Engineer: The target is the lysozyme inhibitor LprI-like N-terminal domain-containing protein from Bordetella, possibly just one domain of it: MNACEAAIGNQPRTAMQACLSSRLKNAQENLQRAYARARDELKAIDSSATPHALQALKASRESFNVFMDKECKRQGAAMLGGSGSGDVELACQVALTRWRADALRQD

The starting binder is a nanobody: QVQLVETGGGLVQAGGSLRLSCAASGNGFRMNFVGWYRQAPGKQRELVAAISLGGLTAYADSVQGRFTISRDNAKNAVYLQMNSLTPEDTAVYFCNALVSRIDRPSDYYIYWGQGTQVTVSS

Computed backbone of the complex, before any changes:
């Protein structure tokens, strides 16, 4: 949210939606790359435990998506129908998508 | 500035229980989203449990029914109750939080705790 507020300056709030949507697309692309790398690392190990680890990664991904969808909708609904409810939901989605990707990078 | 402090790790026998705590230092911040991750030697770090500000929870299949994540918003703390522990639960457990300022609740920052060792002996 704060980065998009800085980027749009005095522009109308419709610029906020465009900024947040662009950042969400970028965050989703980064998350997909993080999942692909995590999957490829497991396949490269090619242990007898690899199939179970791949299933666990897939199940964890699906659970996180449900969790993010529900929470970001809750935050938007807490705006009680104002035009900012869409901005809040998108900002939540950007933040959680980035949060998931950061956790998957592993040091 | 926020720091996340994990406590409650240690050595426990199989079948035992531990309770991990993650508390945020500093005033004026709120942990909106908290996840417990664990990493065993030679394995990828995995999400174990997550909790939202509103109390929505999610669990890894491997811990469902044994672990319970909870929060105390007044103390700005999150807990992981770990029951029926097995040697497969041995790992470093990390608290990871999506934090915001109370006066700017849509501005999020990511913080990691230092990790706490959990060792389950057979």
């Amino acid at each position: 949210m704060n980065a998009c507020e800085a980027a749009i300056g005095n522009q109308p709030r419709t610029a906020m939606q465009a900024c947040l949507s662009s950042r969400l697309k970028n965050a989703q692309e980064n998350l997909q790359r993080a999942y692909a790398r995590a999957r490829d690392e497991l396949k490269a190990i090619d242990s007898s435990a690899t199939p179970h680890a791949l299933q666990a990664l897939k199940a964890s991904r699906e659970s996180f998506n449900v969790f993010m969808d529900k929470e970001c909708k809750r935050q938007g609904a807490a705006m009680l129908g104002g035009s900012g409810s869409g901005d809040v939901e998108l900002a939540c989605q950007v933040a959680l998508t980035r949060w998931r990707a950061d956790a998957l990078r592993q040091d | 500035q926020v720091q996340l402090v994990e406590t409650g790790g240690g050595l426990v026998q199989a079948g035992g229980s531990l309770r991990l705590s993650c508390a945020a230092s500093g005033n004026g911040f709120r942990m909106n989203f908290v996840g417990w991750y664990r990493q065993a030697p030679g394995k990828q770090r995995e999400l174990v449990a997550a909790i939202s500000l509103g109390g929505l929870t999610a669990y890894a299949d491997s811990v469902q029914g044994r672990f319970t994540i909870s929060r105390d918003n007044a103390k700005n703390a999150v807990y992981l109750q770990m029951n029926s522990l097995t040697p497969e639960d041995t790992a470093v457990y990390f608290c990871n939080a999506l934090v915001s300022r109370i006066d700017r609740p849509s501005d999020y920052y990511i913080y990691w705790g230092q990790g706490t060792q959990v060792t389950v002996s057979s």

Where do they meet?

Analyst: On a mostly helical surface, where target F67, L96 and W99 lie among charged residues such as K70, E71, R74 and D102. The nanobody uses all three CDR loops and part of its framework, where Q44 hydrogen-bonds to target A38 and E41. Numbering is sequential along each chain, with no antibody scheme. Every structure and binding outcome here is computed, not measured.

Engineer: Round one swaps G35→R in the binder's CDR1. What happens?

Analyst: Computed binding goes down sharply. G35 only grazes target W99, and the arginine variant has no reliable docked pose. Glycine has no side chain, so a long, charged one probably cannot fit beside that ring.

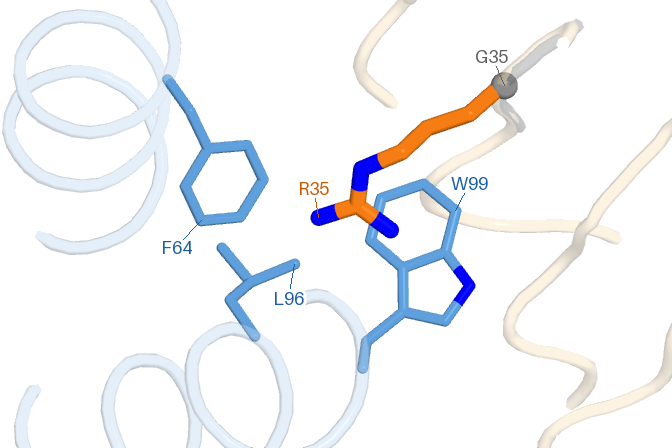
G35→R laid onto the earlier pose near target F64, L96 and W99, with the old side chain gray, the new one orange and target residues blue. The close-ups each come from a single predicted structure, whose polar contacts are dashed; only those that persist from model to model count as bonds in the text.

Engineer: What about F33→Q, in the same loop?

Analyst: A large predicted loss. The binder's F33 rests against target F67, E71, L96 and W99, a mostly hydrophobic pocket. With glutamine, the complex cannot be placed with confidence. A flexible polar amide is presumably a poor substitute for a flat, nonpolar ring there.

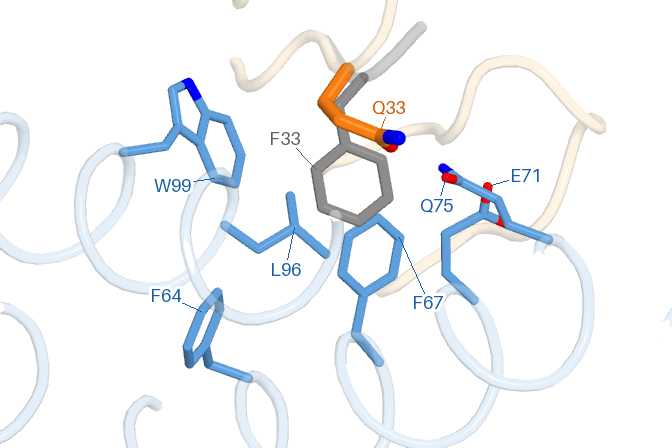
F33→Q with target F67, E71, L96 and W99.

Engineer: And I110→F, in CDR3?

Analyst: That is expected to reduce affinity. I110 lies against target W99 and D102, while the phenylalanine version gives no trustworthy pose. Both side chains are hydrophobic, so shape is the likelier problem: a rigid ring may not fit where a compact branched chain does.

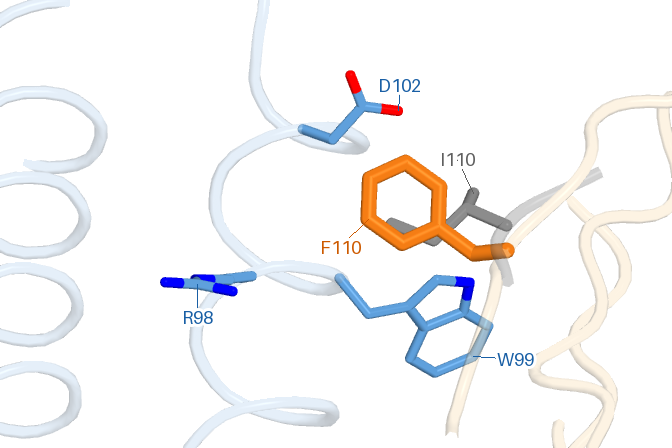
I110→F with target R98, W99 and D102.

Engineer: How does S52→K in CDR2 fare?

Analyst: It is predicted to bind far more weakly. S52 sits against target F67 and E71 and hydrogen-bonds to the glutamate. Lysine might seem a natural partner for E71, but no convincing pose emerges. I infer that the space is too tight for its length.

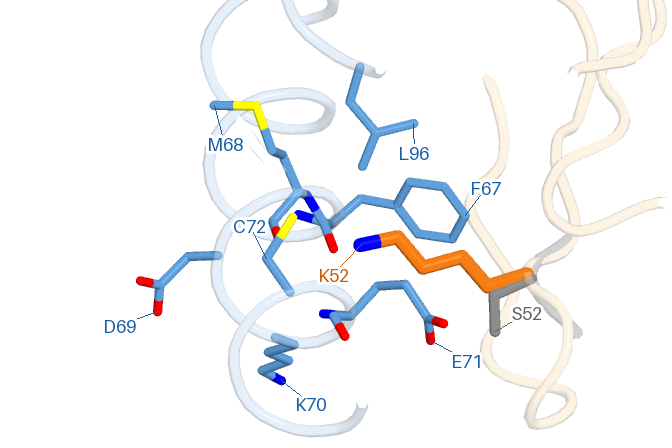
S52→K laid onto the earlier pose, near target F67, K70 and E71.

Engineer: Back in CDR1, what does V34→T do?

Analyst: Computed binding is essentially unchanged. Valine and threonine have similar shapes, and each merely brushes target W99, so the added hydroxyl seems to matter little. The starting design remains the running best.

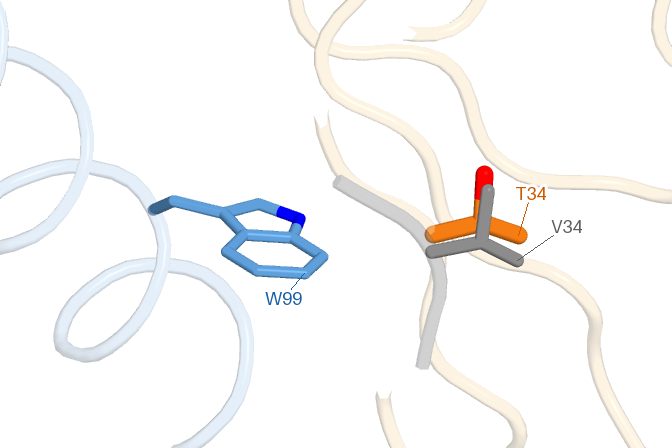
V34→T beside target W99.

Engineer: Next is L53→S, in CDR2.

Analyst: Computed binding goes up substantially, and this becomes the running best. L53 has no stable contact with the target, whereas serine lightly touches target E71, R74 and Q75. A small polar group plausibly suits that polar rim better than leucine does. Elsewhere, binder Y37 gains a hydrogen bond to target R100, while binder L98 loses contact with target L96 and binder Y108 loses its hydrogen bond to target Q75. The interface may be resettling, since the light local contacts hardly explain so large a gain.

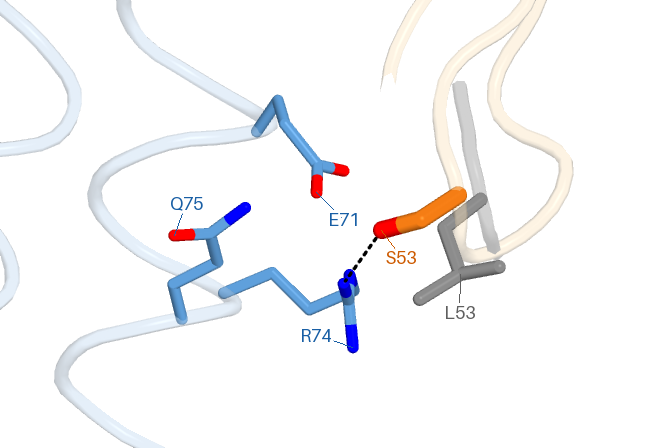
L53→S with target E71, R74 and Q75.

Engineer: With S53 carried forward, what about the binder's D107→E in CDR3?

Analyst: No real change is predicted. In the running best, the aspartate just skims target N2. The longer glutamate keeps the charge and makes fuller contact with N2, but that brings no evident benefit, so D107 stays.

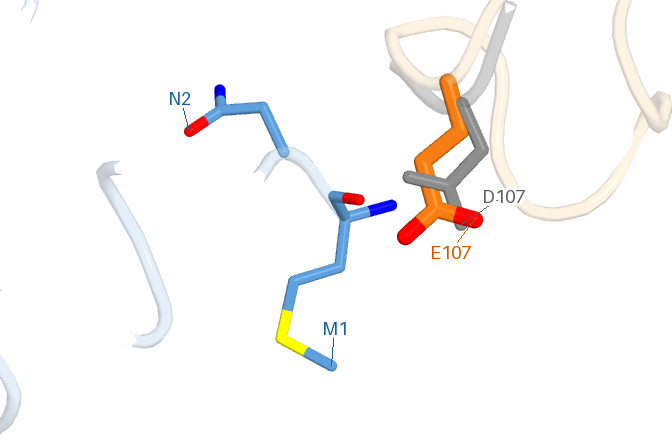
Binder D107→E with target M1 and N2.

Engineer: What does F33→L do in CDR1?

Analyst: It is expected to reduce affinity greatly. Leucine still meets target F67, L96 and W99, but no longer E71. Binder Y37 also gains contact with target W99 and loses its hydrogen bond to R100. Being hydrophobic is apparently not enough at position 33: the ring's size and flatness seem to count too.

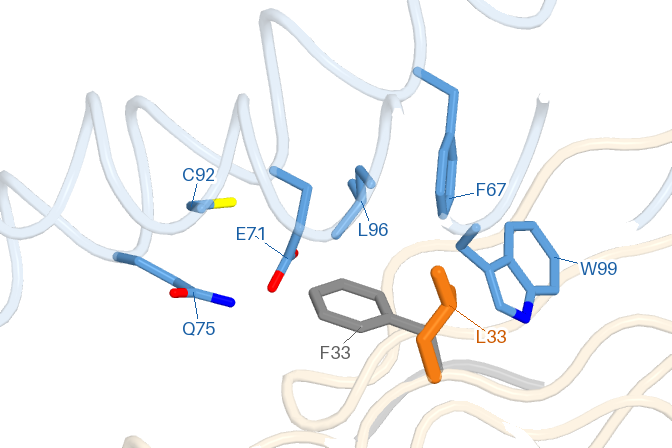
F33→L with target F67, E71, L96 and W99.

Engineer: And L56→R, in CDR2?

Analyst: The predicted loss is large. L56 nestles against target F67, K70 and E71, and the arginine variant has no dependable pose. Arginine could in principle pair with E71, but it is longer than leucine and would bring positive charge close to target K70 and R74. Either could be the trouble.

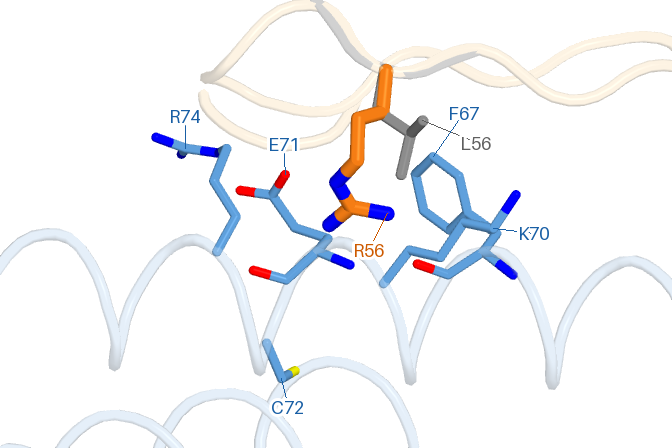
L56→R laid onto the earlier pose, near target F67, K70, E71 and R74.

Engineer: How about F33→E?

Analyst: Computed binding drops steeply, with no well-defined pose. The swap removes the ring from among target F67, L96 and W99. It would also put a negative charge in that nonpolar pocket, next to target E71, which probably adds to the cost.

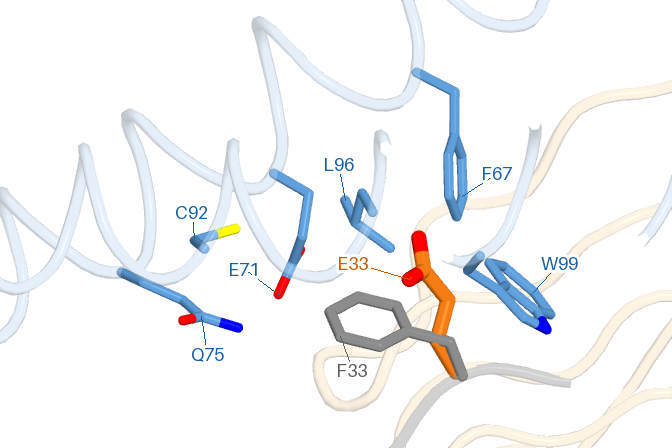
F33→E laid onto the earlier pose, near target F67, E71, L96 and W99.

Engineer: What happens with S53→T?

Analyst: It is predicted to bind about as tightly as the running best. Threonine keeps a light touch on target E71, though not on R74 or Q75. Either small hydroxyl side chain appears acceptable, and serine stays.

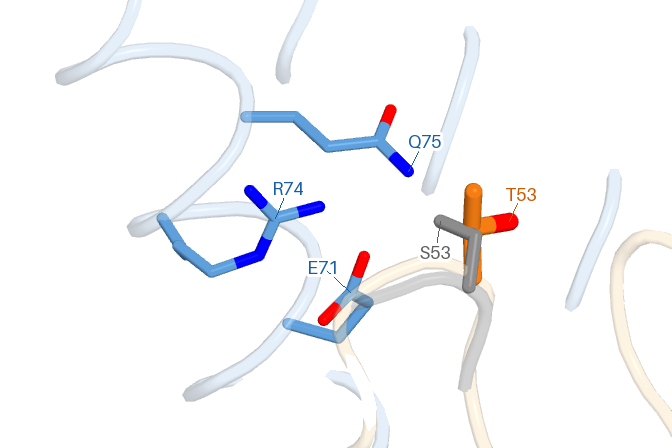
S53→T with target E71, R74 and Q75.

Engineer: And S53→G?

Analyst: A clear predicted loss. Serine's slight contacts with target E71, R74 and Q75 give way to nothing lasting. Smallness alone therefore seems insufficient. The hydroxyl may help, or glycine may leave the loop too flexible.

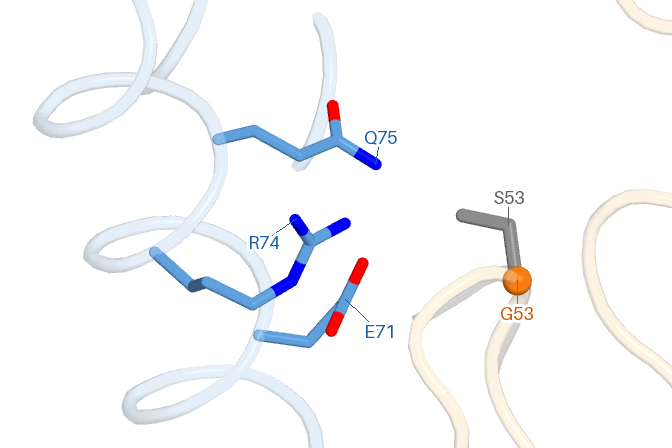
S53→G with target E71, R74 and Q75.

Engineer: One position along, what about G54→Y?

Analyst: The variant is predicted to bind much more weakly. G54 only grazes target E71 and R74, while tyrosine settles against R74. That looks like a useful contact, so the contacts don't explain the result. Perhaps the loop needs a backbone shape that glycine adopts more easily.

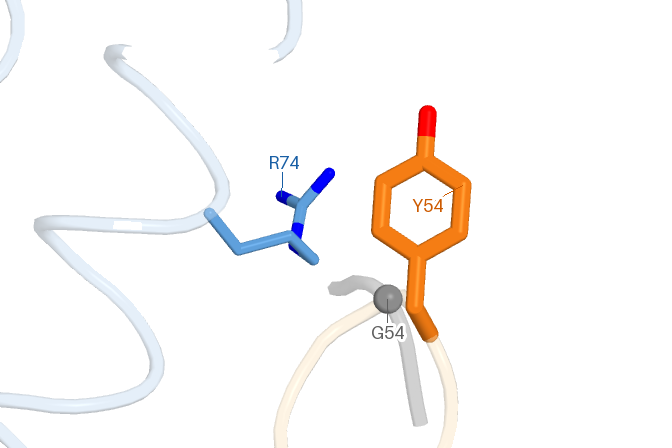
G54→Y beside target R74.

Engineer: What is the outcome for F33→R?

Analyst: Another large predicted loss, again without a reliable pose. The ring's contacts with target F67, E71, L96 and W99 are not rescued by a charge complementary to E71. With amide, aliphatic, acidic and basic replacements all faring poorly, the pocket seems to prefer the aromatic ring.

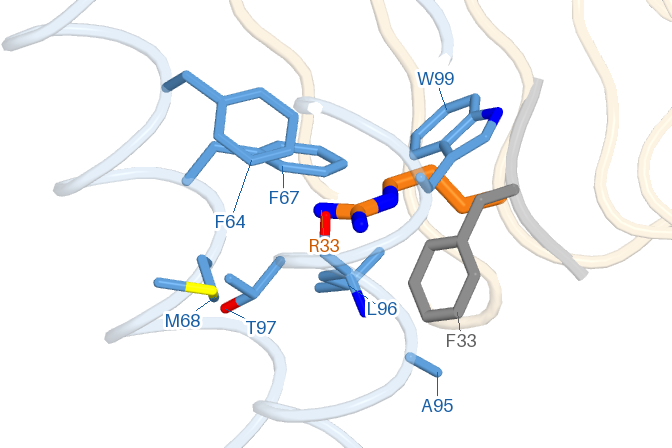
F33→R laid onto the earlier pose, near target F64, F67, L96 and W99.

Engineer: I110→F comes up again, now with S53 in place. How does it do?

Analyst: This time computed binding goes down a long way. As before, isoleucine lies against target W99 and D102, and phenylalanine leaves the pose uncertain. The same direction in both backgrounds supports the idea that the ring fits badly here.

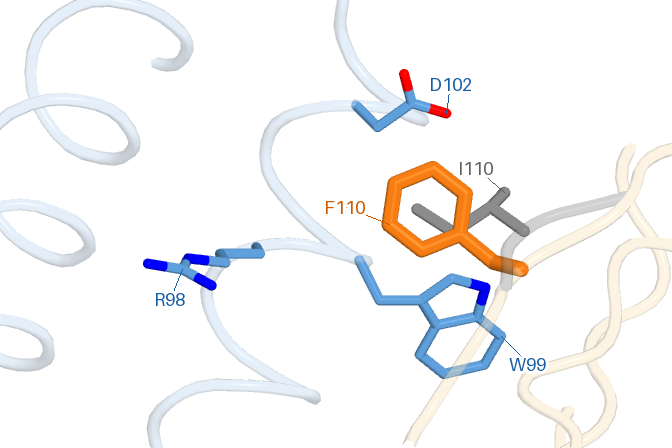
I110→F on the S53 design, with target R98, W99 and D102.

Engineer: Also in CDR3, what does Y108→Q do?

Analyst: It is expected to enhance affinity, and it joins S53 in the running best. Tyrosine leans on target A95, which glutamine only brushes, and a hydrogen bond from binder Q39 to target Q106 disappears. These thinner contacts don't account for the gain. Possibly a flexible polar side chain sits more comfortably here than a bulky ring.

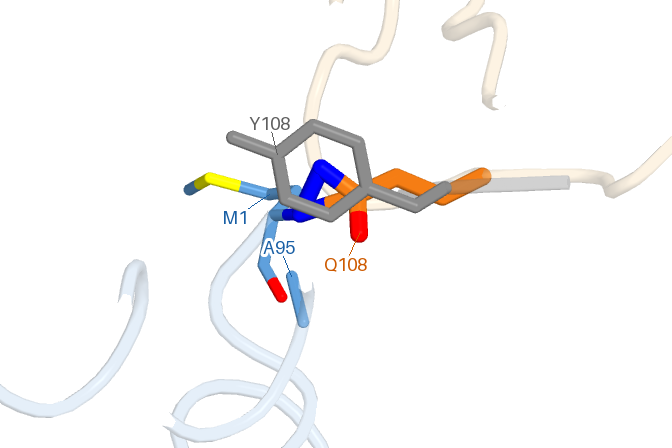
Y108→Q with target M1 and A95.

Engineer: On that design, how does L56→F fare?

Analyst: Computed binding falls sharply. Leucine touches target F67, K70 and E71, whereas phenylalanine keeps K70 and E71 but trades F67 for R74. Binder S53 gains a hydrogen bond to target E71, yet binder Y37 loses its bond to target R100 and binder S106 comes off target M1. The ring appears too large to sit against F67 and may shift the whole nanobody.

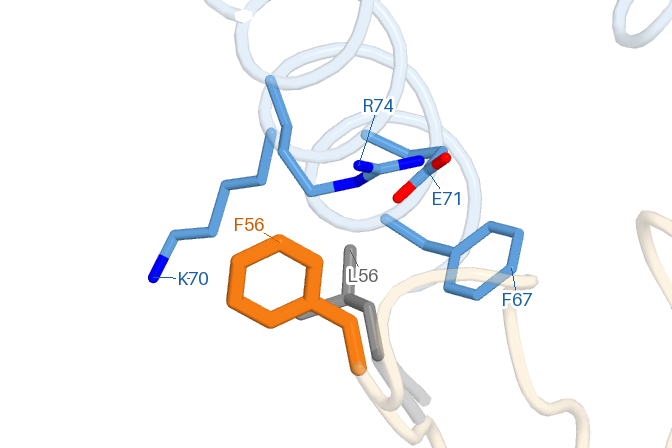
L56→F with target F67, K70, E71 and R74.

Engineer: And L56→V?

Analyst: That is predicted to bind more tightly, and it becomes the running best. Valine meets the same target residues as leucine, F67, K70 and E71, so the contacts alone show no reason. Taken with the arginine and phenylalanine results, it suggests that a compact nonpolar side chain fits this spot best.

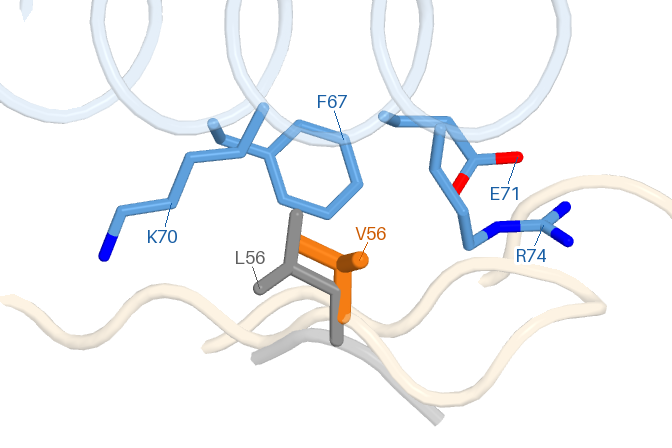
L56→V with target F67, K70, E71 and R74.

Engineer: What about S52→Y, in the same loop?

Analyst: It is expected to reduce affinity severely. Serine tucks against target F67 and hydrogen-bonds to E71, while the tyrosine variant yields no credible pose. Tyrosine has a hydroxyl too, but at the far end of a ring. As with lysine, crowding is the likely cause.

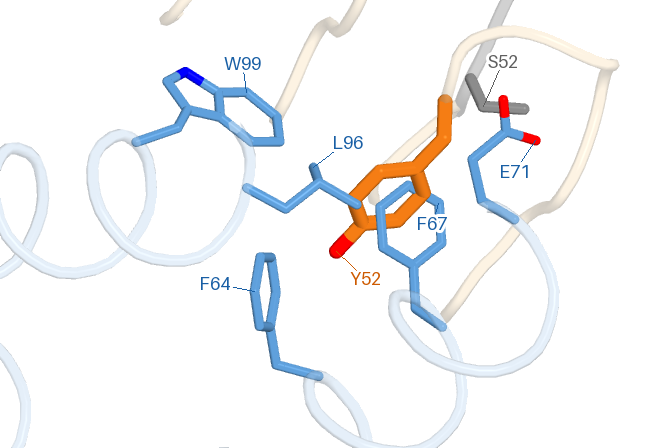
S52→Y laid onto the earlier pose, near target F67, E71, L96 and W99.

Engineer: Which design comes out best overall?

Analyst: The one carrying L53→S + Y108→Q + L56→V. It is predicted to bind far more tightly than the start, and its modelled interface is confident.

Its sequence is: QVQLVETGGGLVQAGGSLRLSCAASGNGFRMNFVGWYRQAPGKQRELVAAISSGGVTAYADSVQGRFTISRDNAKNAVYLQMNSLTPEDTAVYFCNALVSRIDRPSDQYIYWGQGTQVTVSS

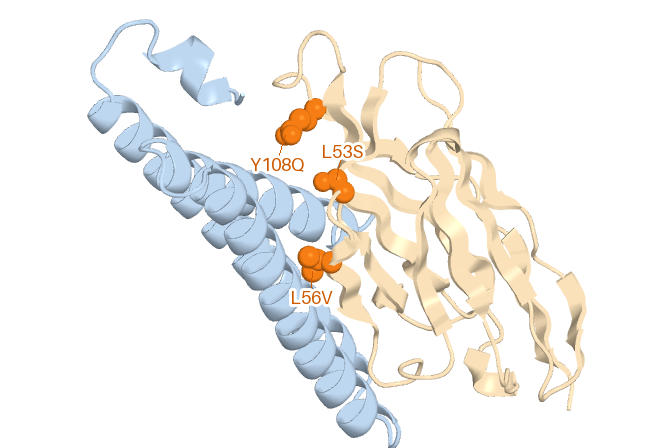
The final complex, with the target pale blue, the binder pale orange and the side chains that differ from the start as orange spheres.

Engineer: So what does this target want from a binder?

Analyst: The predictions favor close-fitting cover for the hydrophobic patch around target F67, L96 and W99. On the binder, that means phenylalanine at 33 against L96 and W99, isoleucine rather than phenylalanine at 110 beside W99, and a compact valine at 56 against F67. Position 52 does best with its small serine, hydrogen-bonded to target E71. Beside the polar rim of target E71, R74 and Q75, serine or threonine suits binder position 53, and in CDR3 glutamine is preferred to tyrosine at 108.

Binder N96 and L98 also contact target W99, and framework Y37, Q44 and R45 hydrogen-bond to target R100, E41 and the A103 backbone, respectively. None of those binder positions is varied, so their preferences are untested. Conservative swaps at binder 34 and 107 make little computed difference.

The predictions argue against giving up the ring at 33, putting bulky side chains on the glycines at 35 and 54, or enlarging 52, 56 or 110. They also discourage reaching for target E71 with lysine or arginine from 33, 52 or 56. All three retained swaps make a side chain smaller, which suggests that fit matters more on this surface than added contact.